Substitutions in a minibinder against a Bacillota AAA family ATPase

The target was an AAA family ATPase from Bacillota, modelled with the sequence: MQQDPLIVIVGVCASGKTTLGNGLRNLGYRVRTFAQEHSVSRRLWQYLHPDVLVFLECSYETIRKRRRAFWGVERYRRQLNWLEDAREQADLIVRTDGFSPEQLVQYVHRRLAELGIGRQEDGSQAS

The starting 74-residue minibinder had the sequence: ENRETQELIKELVGILVFNPKASKETRERIREAIRMLERNMGSFSPATREFAEAMIIVLKGMLRDQDARAAAAQ

The two are predicted to dock like this:
């Protein structure tokens, strides 16, 4: 059985990884989120062998306003440092500051389609 | 609550493998993290289990690479 391309999503905590992952999965994409922001080893995401690496950016001020997160800015900066290599190698970088959850999912779906990335639904419409 | 468990797993795994130099100590820490995740798999919710499986895939890959580097250095 052939597998659809694997999409891996990384980004700082509260950047929207779970929301995007669930939305794309509901659209039939093969998706994993990965906690690269918690690892001093900056390339751990590579072991998942992603076909597409999606990197989510979100400003500290937006996270504080939207989530009332109790993080300090030092934790945010540390996560960015640990994500540096993933950002440099990402196939798609998305700043989530201005997106609603629905807008984020729709935007990324369009970008993946433009890249020719297949999903579970590709075969269901062949007839 | 599932979110709290996932955050704990993220922090514990990250702490355990923060210095992934190819050393005996690092390899043992990776093995311990894998064992911890596998031992607790049955108590995880289905969503947390999916997350833990991705972590195990990554940790096993790191271990294989470090074992290969150690063998090549001999």
């Amino acid at each position: 059985m052939q597998q659809d391309p694997l999409i891996v999503i990384v980004g700082v905590c509260a950047s929207g990884k779970t929301t995007l992952g669930n939305g794309l999965r509901n659209l039939g994409y093969r998706v994993r989120t990965f906690a690269q922001e918690h690892s001093v080893s900056r390339r751990l995401w590579q072991y998942l062998h992603p076909d597409v690496l999606v990197f989510l950016e979100c400003s500290y001020e937006t996270i504080r306003k939207r989530r009332r997160a109790f993080w300090g800015v030092e934790r945010y900066r540390r996560q960015l440092n640990w994500l540096e290599d993933a950002r440099e190698q990402a196939d798609l970088i998305v700043r989530t500051d201005g997106f609603s959850p629905e807008q984020l999912v729709q935007y990324v779906h369009r970008r993946l389609a433009e890249l020719g990335i297949g999903r579970q639904e590709d075969g269901s419409q062949a007839s | 609550e599932n979110r709290e468990t996932q955050e704990l797993i993220k922090e514990l795994v990250g702490i355990l493998v923060f210095n992934p130099k190819a050393s005996k100590e690092t390899r043992e820490r990776i093995r311990e993290a894998i064992r911890m995740l596998e031992r607790n798999m049955g108590s995880f919710s289905p969503a947390t289990r999916e997350f833990a499986e991705a972590m195990i895939i990554v940790l096993k890959g790191m271990l294989r690479d470090q074992d290969a580097r150690a063998a090549a250095a001999q």

All structures and binding effects described here were predicted by computation, and none was measured in the laboratory.

Step 1 applied R3->Q + E11->K + I57->L + V58->N to the starting design, the first parent. Versus the parent, this variant was predicted to be a far weaker binder. In the parent, E11 formed a salt bridge with target R75, I57 lay against target R32 and L48, and V58 sat among target F34, L44, Y47 and L48, while R3 only grazed target R67. The variant could not be placed reliably on the target. Reversing the charge opposite an arginine and putting an amide into a hydrophobic patch were both plausible causes, but neither was tested alone. The parent was retained.

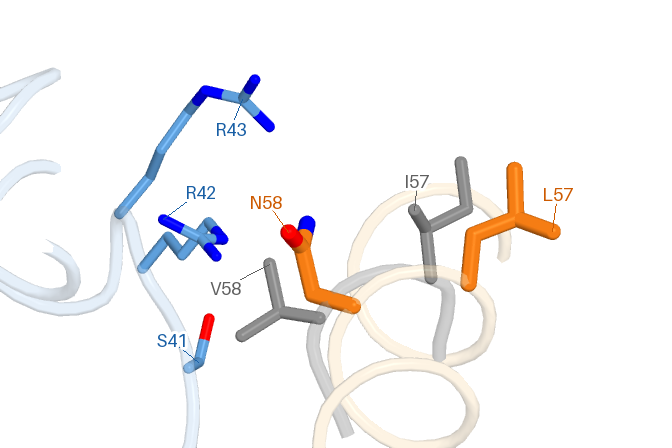
V58->N and I57->L near target S41, R42 and R43, with the parent overlaid on the new pose, old side chains in gray, new ones in orange and target residues in blue. In every panel, a dashed line is a polar contact in that particular model; the description keeps to bonds found in a majority of the models.

In step 2, the helix 1 substitution K10->M in the binder was predicted to strengthen binding greatly. K10 had rested against target A35 and H38, with its positive charge close to that of target K17. M10 only brushed target H38 and S39, so relief of repulsion seemed a likelier explanation than packing by the methionine itself. The binder also shifted: V17 reached target V40 and S41, and E50 gained a hydrogen bond to the backbone of target T33, while M62 lost its packing with target L44 and D65 its packing with target Y47. This variant became the parent.

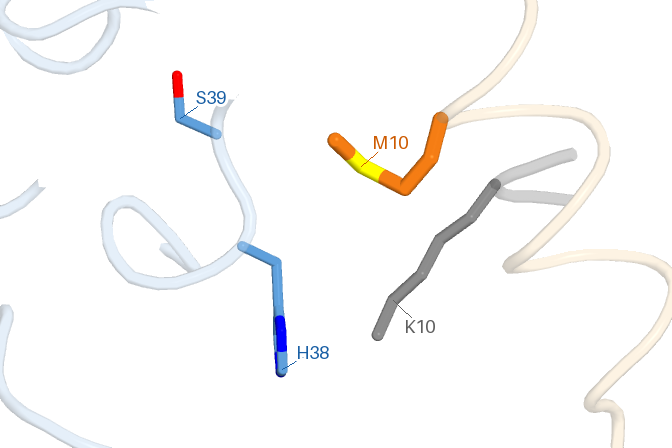
K10->M beside target H38 and S39, with the parent overlaid on the new pose.

In step 3, M36->A in the binder, when compared with the parent, produced about equivalent predicted binding. Position 36 lay in helix 2, where neither methionine nor alanine made a persistent contact with the target. The substitution was not adopted at this step.

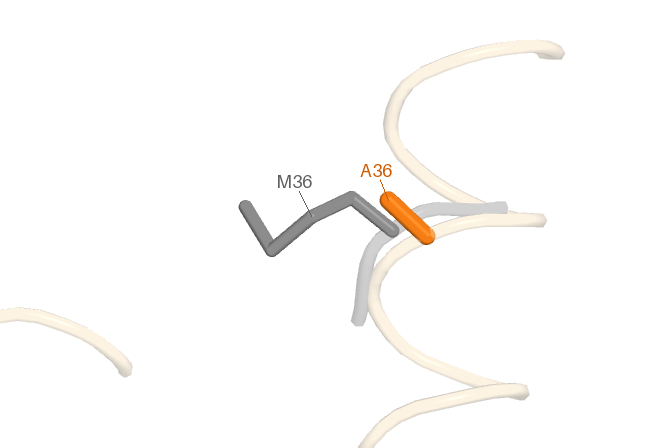
M36->A, with no target residue near enough to be drawn.

Versus the parent, the A54->N variant of step 4 was predicted to be the stronger binder. A54, in helix 3, had touched target F34. Asparagine kept that contact, packed against target R32, and formed hydrogen bonds to target R32 and the backbone of target T33. Its short amide appeared to suit the polar groups of this target strand well enough to offset a lost contact between binder V58 and target L48. The substitution was carried forward.

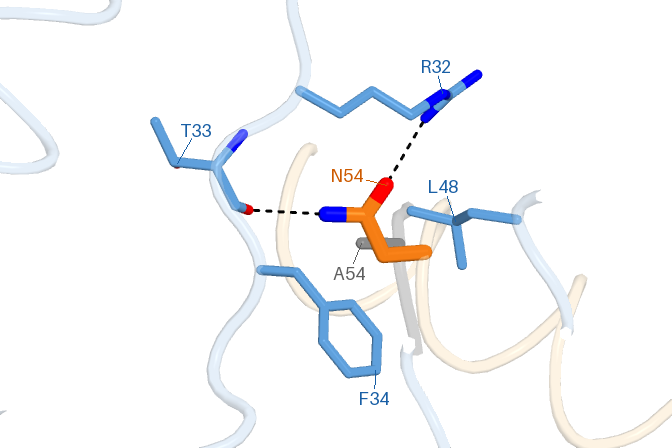
A54->N with target R32, T33, F34 and L48.

In step 5, the helix 1 substitution G14->K in the binder was predicted to strengthen binding. Glycine had scarcely reached target V40, whereas lysine packed against this loop residue. The methylene groups of lysine can cover a nonpolar surface while its amine stays in water, and lysine also favors a helix more than glycine does. Either property may have contributed. This variant became the parent.

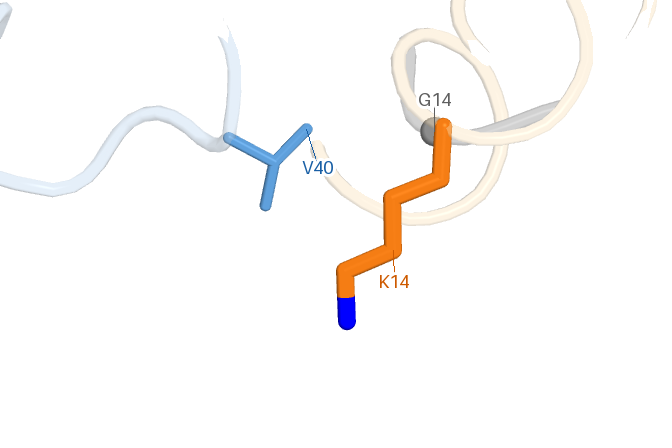
G14->K with target V40.

In step 6, E1->S + M36->A + N54->A + M55->Y in the binder, when compared with the parent, produced tighter predicted binding. Positions 1 and 36 had no lasting target contact before or after. The return to A54 removed the hydrogen bonds to target R32 and T33, leaving a methyl group against target R32 and F34. Next to it in helix 3, Y55 kept the methionine's contact with target F34 and added packing against target A35 and a hydrogen bond to its backbone. Binder V58 regained target L48, and M62 regained target L44. The ring and hydroxyl of tyrosine offered a plausible source of the gain, although no variant isolated that substitution. All four were carried forward.

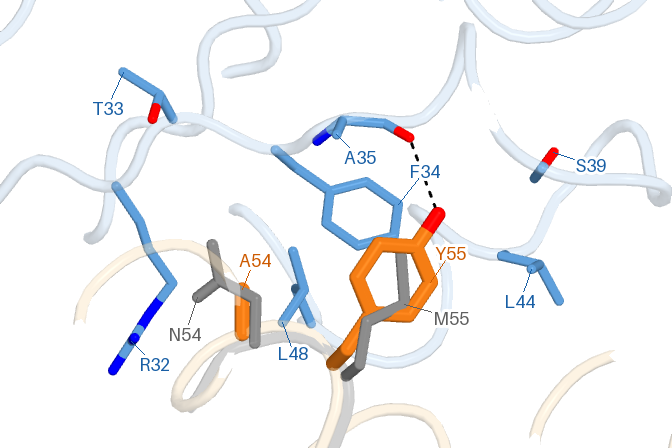
N54->A and M55->Y with target R32, T33, F34, A35, S39, L44 and L48.

Step 7 tried A54->N again. Versus the new parent, the variant was predicted to be about an equally good binder. The hydrogen bonds to target R32 and the target T33 backbone returned, and binder M10 packed against target S39, but V58 lost target L48 and M62 lost target L44. Polar gains and hydrophobic losses apparently cancelled, suggesting that the benefit of asparagine in step 4 depended on the rest of the binder. A54 was retained.

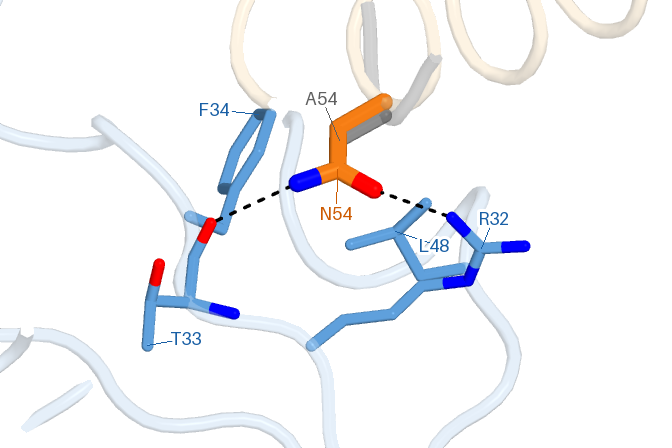
A54->N beside target R32, T33, F34 and L48.

In step 8, the helix 1 substitution K14->L in the binder was predicted to weaken binding. Both side chains lay against target V40, so the contacts did not explain the difference. The flexibility or charged tip of lysine may have suited this position better than a branched, wholly nonpolar side chain. K14 was retained.

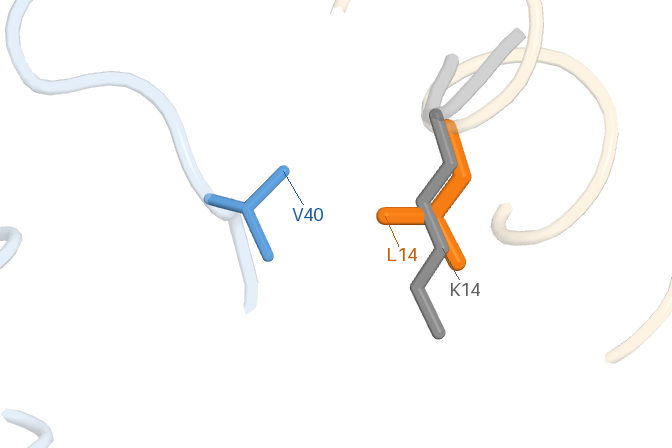
K14->L with target V40.

In step 9, A36->F in the binder, when compared with the parent, produced much looser predicted binding. Neither residue made steady contact with the target, yet the binder moved. K14 lost target V40, V17 lost target S41 and E50 no longer packed against target T33, while I57 gained target R32. Since both methionine and alanine were tolerated here, the rigid, bulky ring may have disturbed the packing of the binder's own helices and altered the interface indirectly. The substitution was discarded.

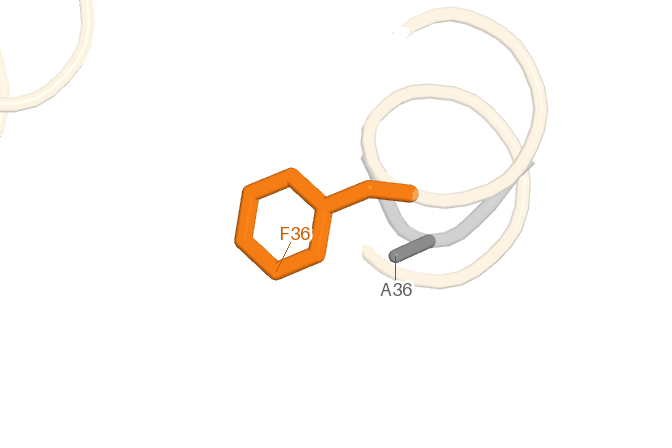
A36->F, with the parent overlaid on the new pose and no target residue near enough to be drawn.

Step 10 combined K14->A + F18->Y + R29->Q + A54->N. Versus the parent, this variant was predicted to be a far weaker binder. A14 no longer reached target V40. F18, in helix 1, had packed against that same valine, whereas Y18 lay against target H38, S39 and L44 and made a main-chain hydrogen bond with the target V40 backbone. N54 again bonded to target R32 and T33, and position 29 in helix 2 had no steady contact in either form. In the shifted pose, V17 lost target V40 and S41, and Y55 lost its hydrogen bond to target A35. Reduced side-chain packing around target V40 may have outweighed the new contacts, but no single substitution could be blamed. The parent was kept.

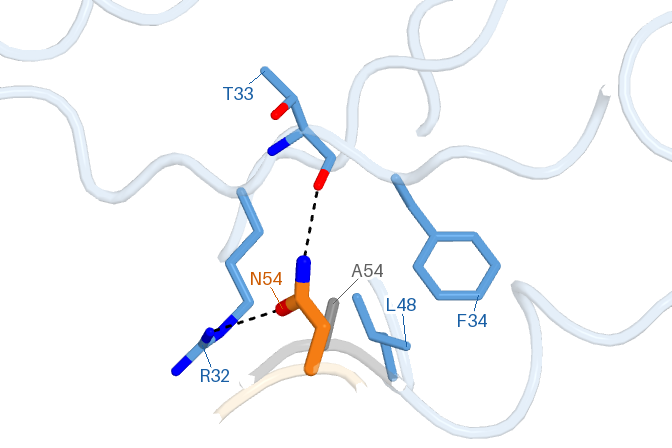
A54->N, one of the substitutions in step 10, with target R32, T33, F34 and L48.

In step 11, the combination M10->L + E50->Y + E53->Y + G61->K in the binder was predicted to weaken binding severely. In the parent, E50 of helix 3 formed a salt bridge with target R25 and hydrogen bonds to both the side chain and backbone of target T33. The other positions made only glancing contacts: M10 with target H38 and S39, E53 with target R32, and G61 with target Y47. No dependable model of the new complex emerged. Tyrosine could not have replaced the charge of E50, although added bulk at positions 53 and 61 may also have mattered. None of the substitutions was kept.

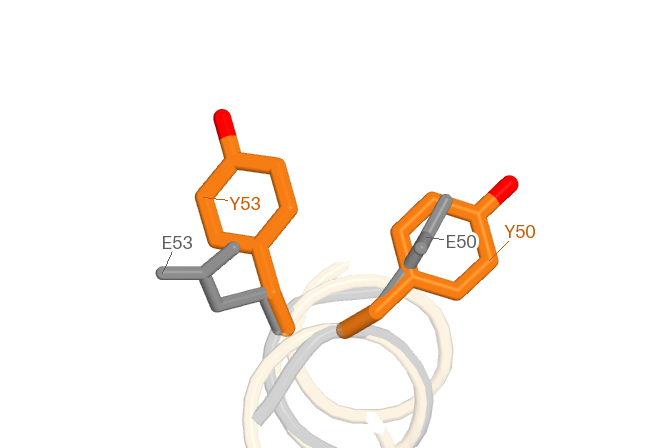
E50->Y and E53->Y, with the parent overlaid on the new pose and no target residue near enough to be drawn.

In step 12, F51->K in the binder, when compared with the parent, produced looser predicted binding. F51, in helix 3, had covered target A35, whereas lysine found no stable partner, and binder A54 also lost its contact with target R32. A flat nonpolar ring probably suited the small alanine better than a mobile, charged chain did. F51 was retained.

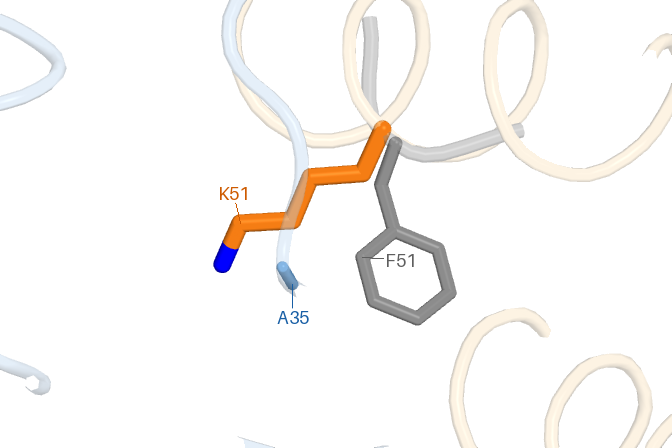
F51->K with target A35.

Step 13 combined F18->Y + E50->R + I57->L + M62->R. Versus the parent, this variant was predicted to be a much weaker binder. Its position on the target was too uncertain for contacts to be assigned. In the parent, F18 met target V40, I57 met target L48, M62 lay against target L44 and Y47, and E50 paired with target R25. Arginine at position 50 would be expected to repel that partner, and arginine at position 62 would bring charge to a hydrophobic surface, but these effects were not separated. The parent was unchanged.

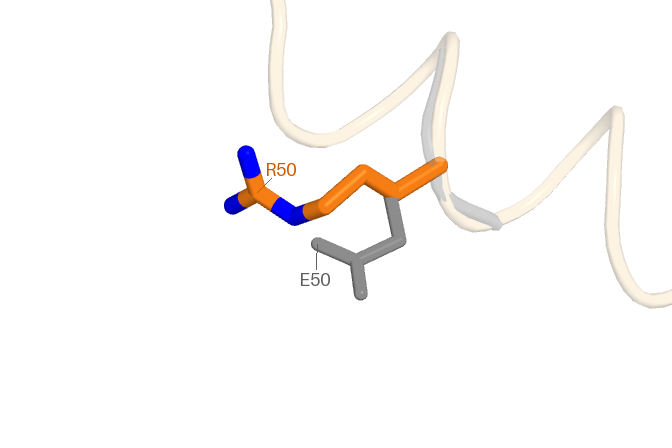
E50->R, with the parent overlaid on the new pose and no target residue near enough to be drawn.

In step 14, the combination K14->A + E53->D + I57->V + M62->K in the binder was predicted to weaken binding greatly. It shortened the side chains facing target V40, R32 and L48, respectively, and put a charge where methionine had contacted target L44 and Y47. Several packing losses may have added up, but without a reliable bound arrangement this remained an inference. The variant was discarded.

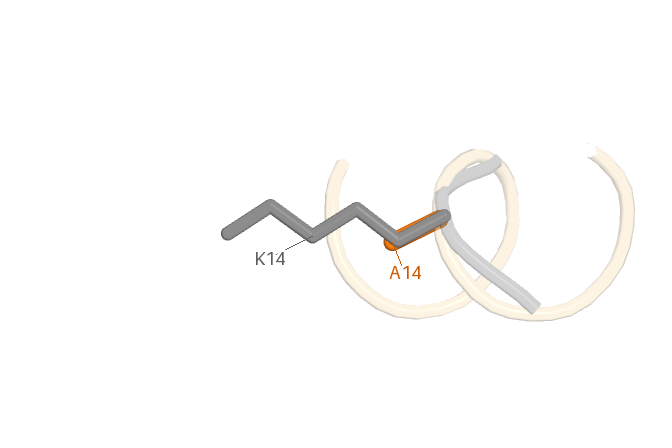
K14->A, with the parent overlaid on the new pose and no target residue near enough to be drawn.

In step 15, K21->F in the binder, when compared with the parent, produced roughly equivalent predicted binding. The position lay in the loop after helix 1, and the aromatic ring, like the lysine before it, made no sustained contact with the target. K21 was retained.

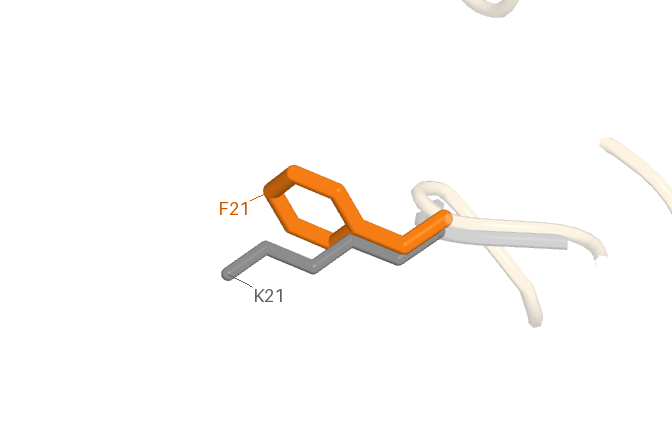
K21->F, with no target residue near enough to be drawn.

Versus the parent, the A22->L variant of step 16 was predicted to bind about equally well. Neither alanine nor leucine at this neighboring loop position engaged the target steadily, so the added nonpolar surface presumably went unused. A22 was retained.

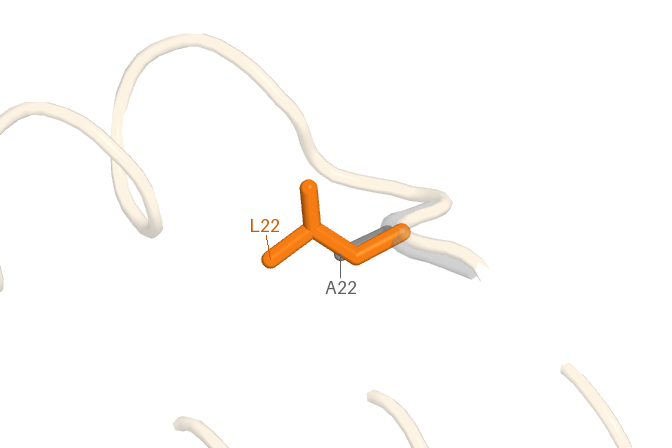
A22->L, with no target residue near enough to be drawn.

In step 17, the combination V13->A + F51->L + V58->S + D65->E in the binder was predicted to weaken binding sharply. In the parent, V13 grazed target L44, F51 covered target A35, V58 occupied the patch formed by target F34, L44, Y47 and L48, and D65 touched and hydrogen-bonded to target Y47. The variant gave no trustworthy placement. As in step 1, a polar residue at position 58 accompanied a large loss, consistent with a need for hydrophobic packing there, although other substitutions were present both times. The parent was kept.

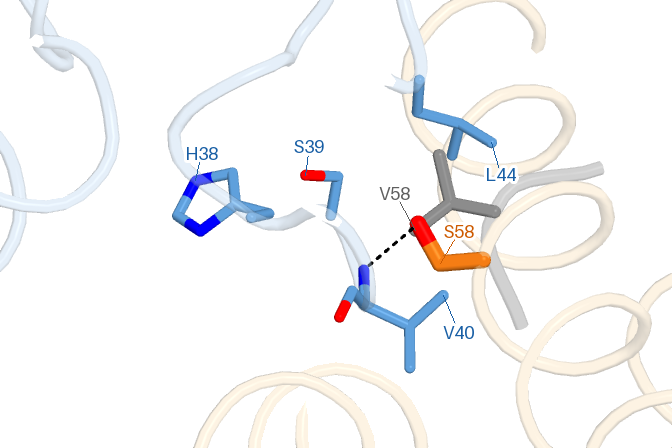
V58->S near target H38, S39, V40 and L44, with the parent overlaid on the new pose.

In step 18, M62->V in the binder, when compared with the parent, produced about equivalent predicted binding. Valine at this helix 3 position kept the contact with target Y47 but did not reach target L44, suggesting that a smaller nonpolar side chain was sufficient. M62 was retained.

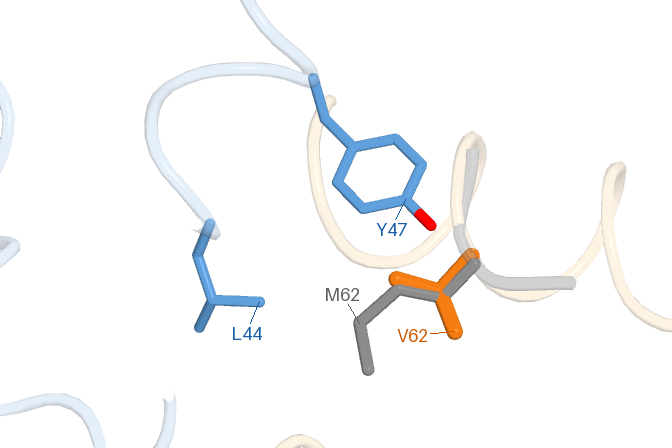
M62->V with target L44 and Y47.

The best design overall was the variant from step 6, which differed from the start by E1->S + K10->M + G14->K + M36->A + M55->Y. It was predicted to bind far better than the starting design, and its interface was modelled with confidence.

Its sequence was: SNRETQELIMELVKILVFNPKASKETRERIREAIRALERNMGSFSPATREFAEAYIIVLKGMLRDQDARAAAAQ

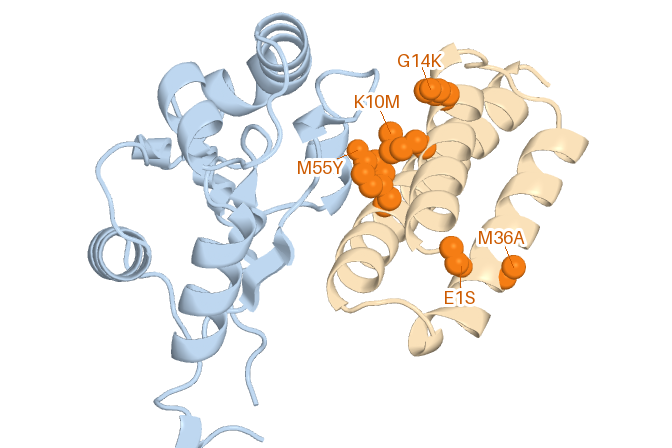
The whole final complex, with the target in pale blue, the binder in pale orange and the side chains that differ from the start as orange spheres.

Taken together, the predictions favored an interface carried by binder helices 1 and 3. On helix 1, they favored uncharged methionine over lysine at position 10, where lysine lay near target K17, and K14, V17 and F18 gathered around target V40. Lysine was preferred to both glycine and leucine at position 14. On helix 3, the favored design presented acidic E50 to target R25 and T33, aromatic F51 to target A35, and Y55 to target F34 and A35. Nonpolar I57, V58 and M62 covered the patch around target L44, Y47 and L48, and D65 hydrogen-bonded to target Y47. Position 54 accepted alanine or asparagine, and position 62 methionine or valine.

The predictions disfavored lysine at position 51 and phenylalanine at position 36, even though the latter did not contact the target, and they gave no reward for larger hydrophobic residues at loop positions 21 and 22. They also argued against removing the negative charge at position 50, making position 58 polar or placing a positive charge at position 62, although that evidence came only from variants with several substitutions.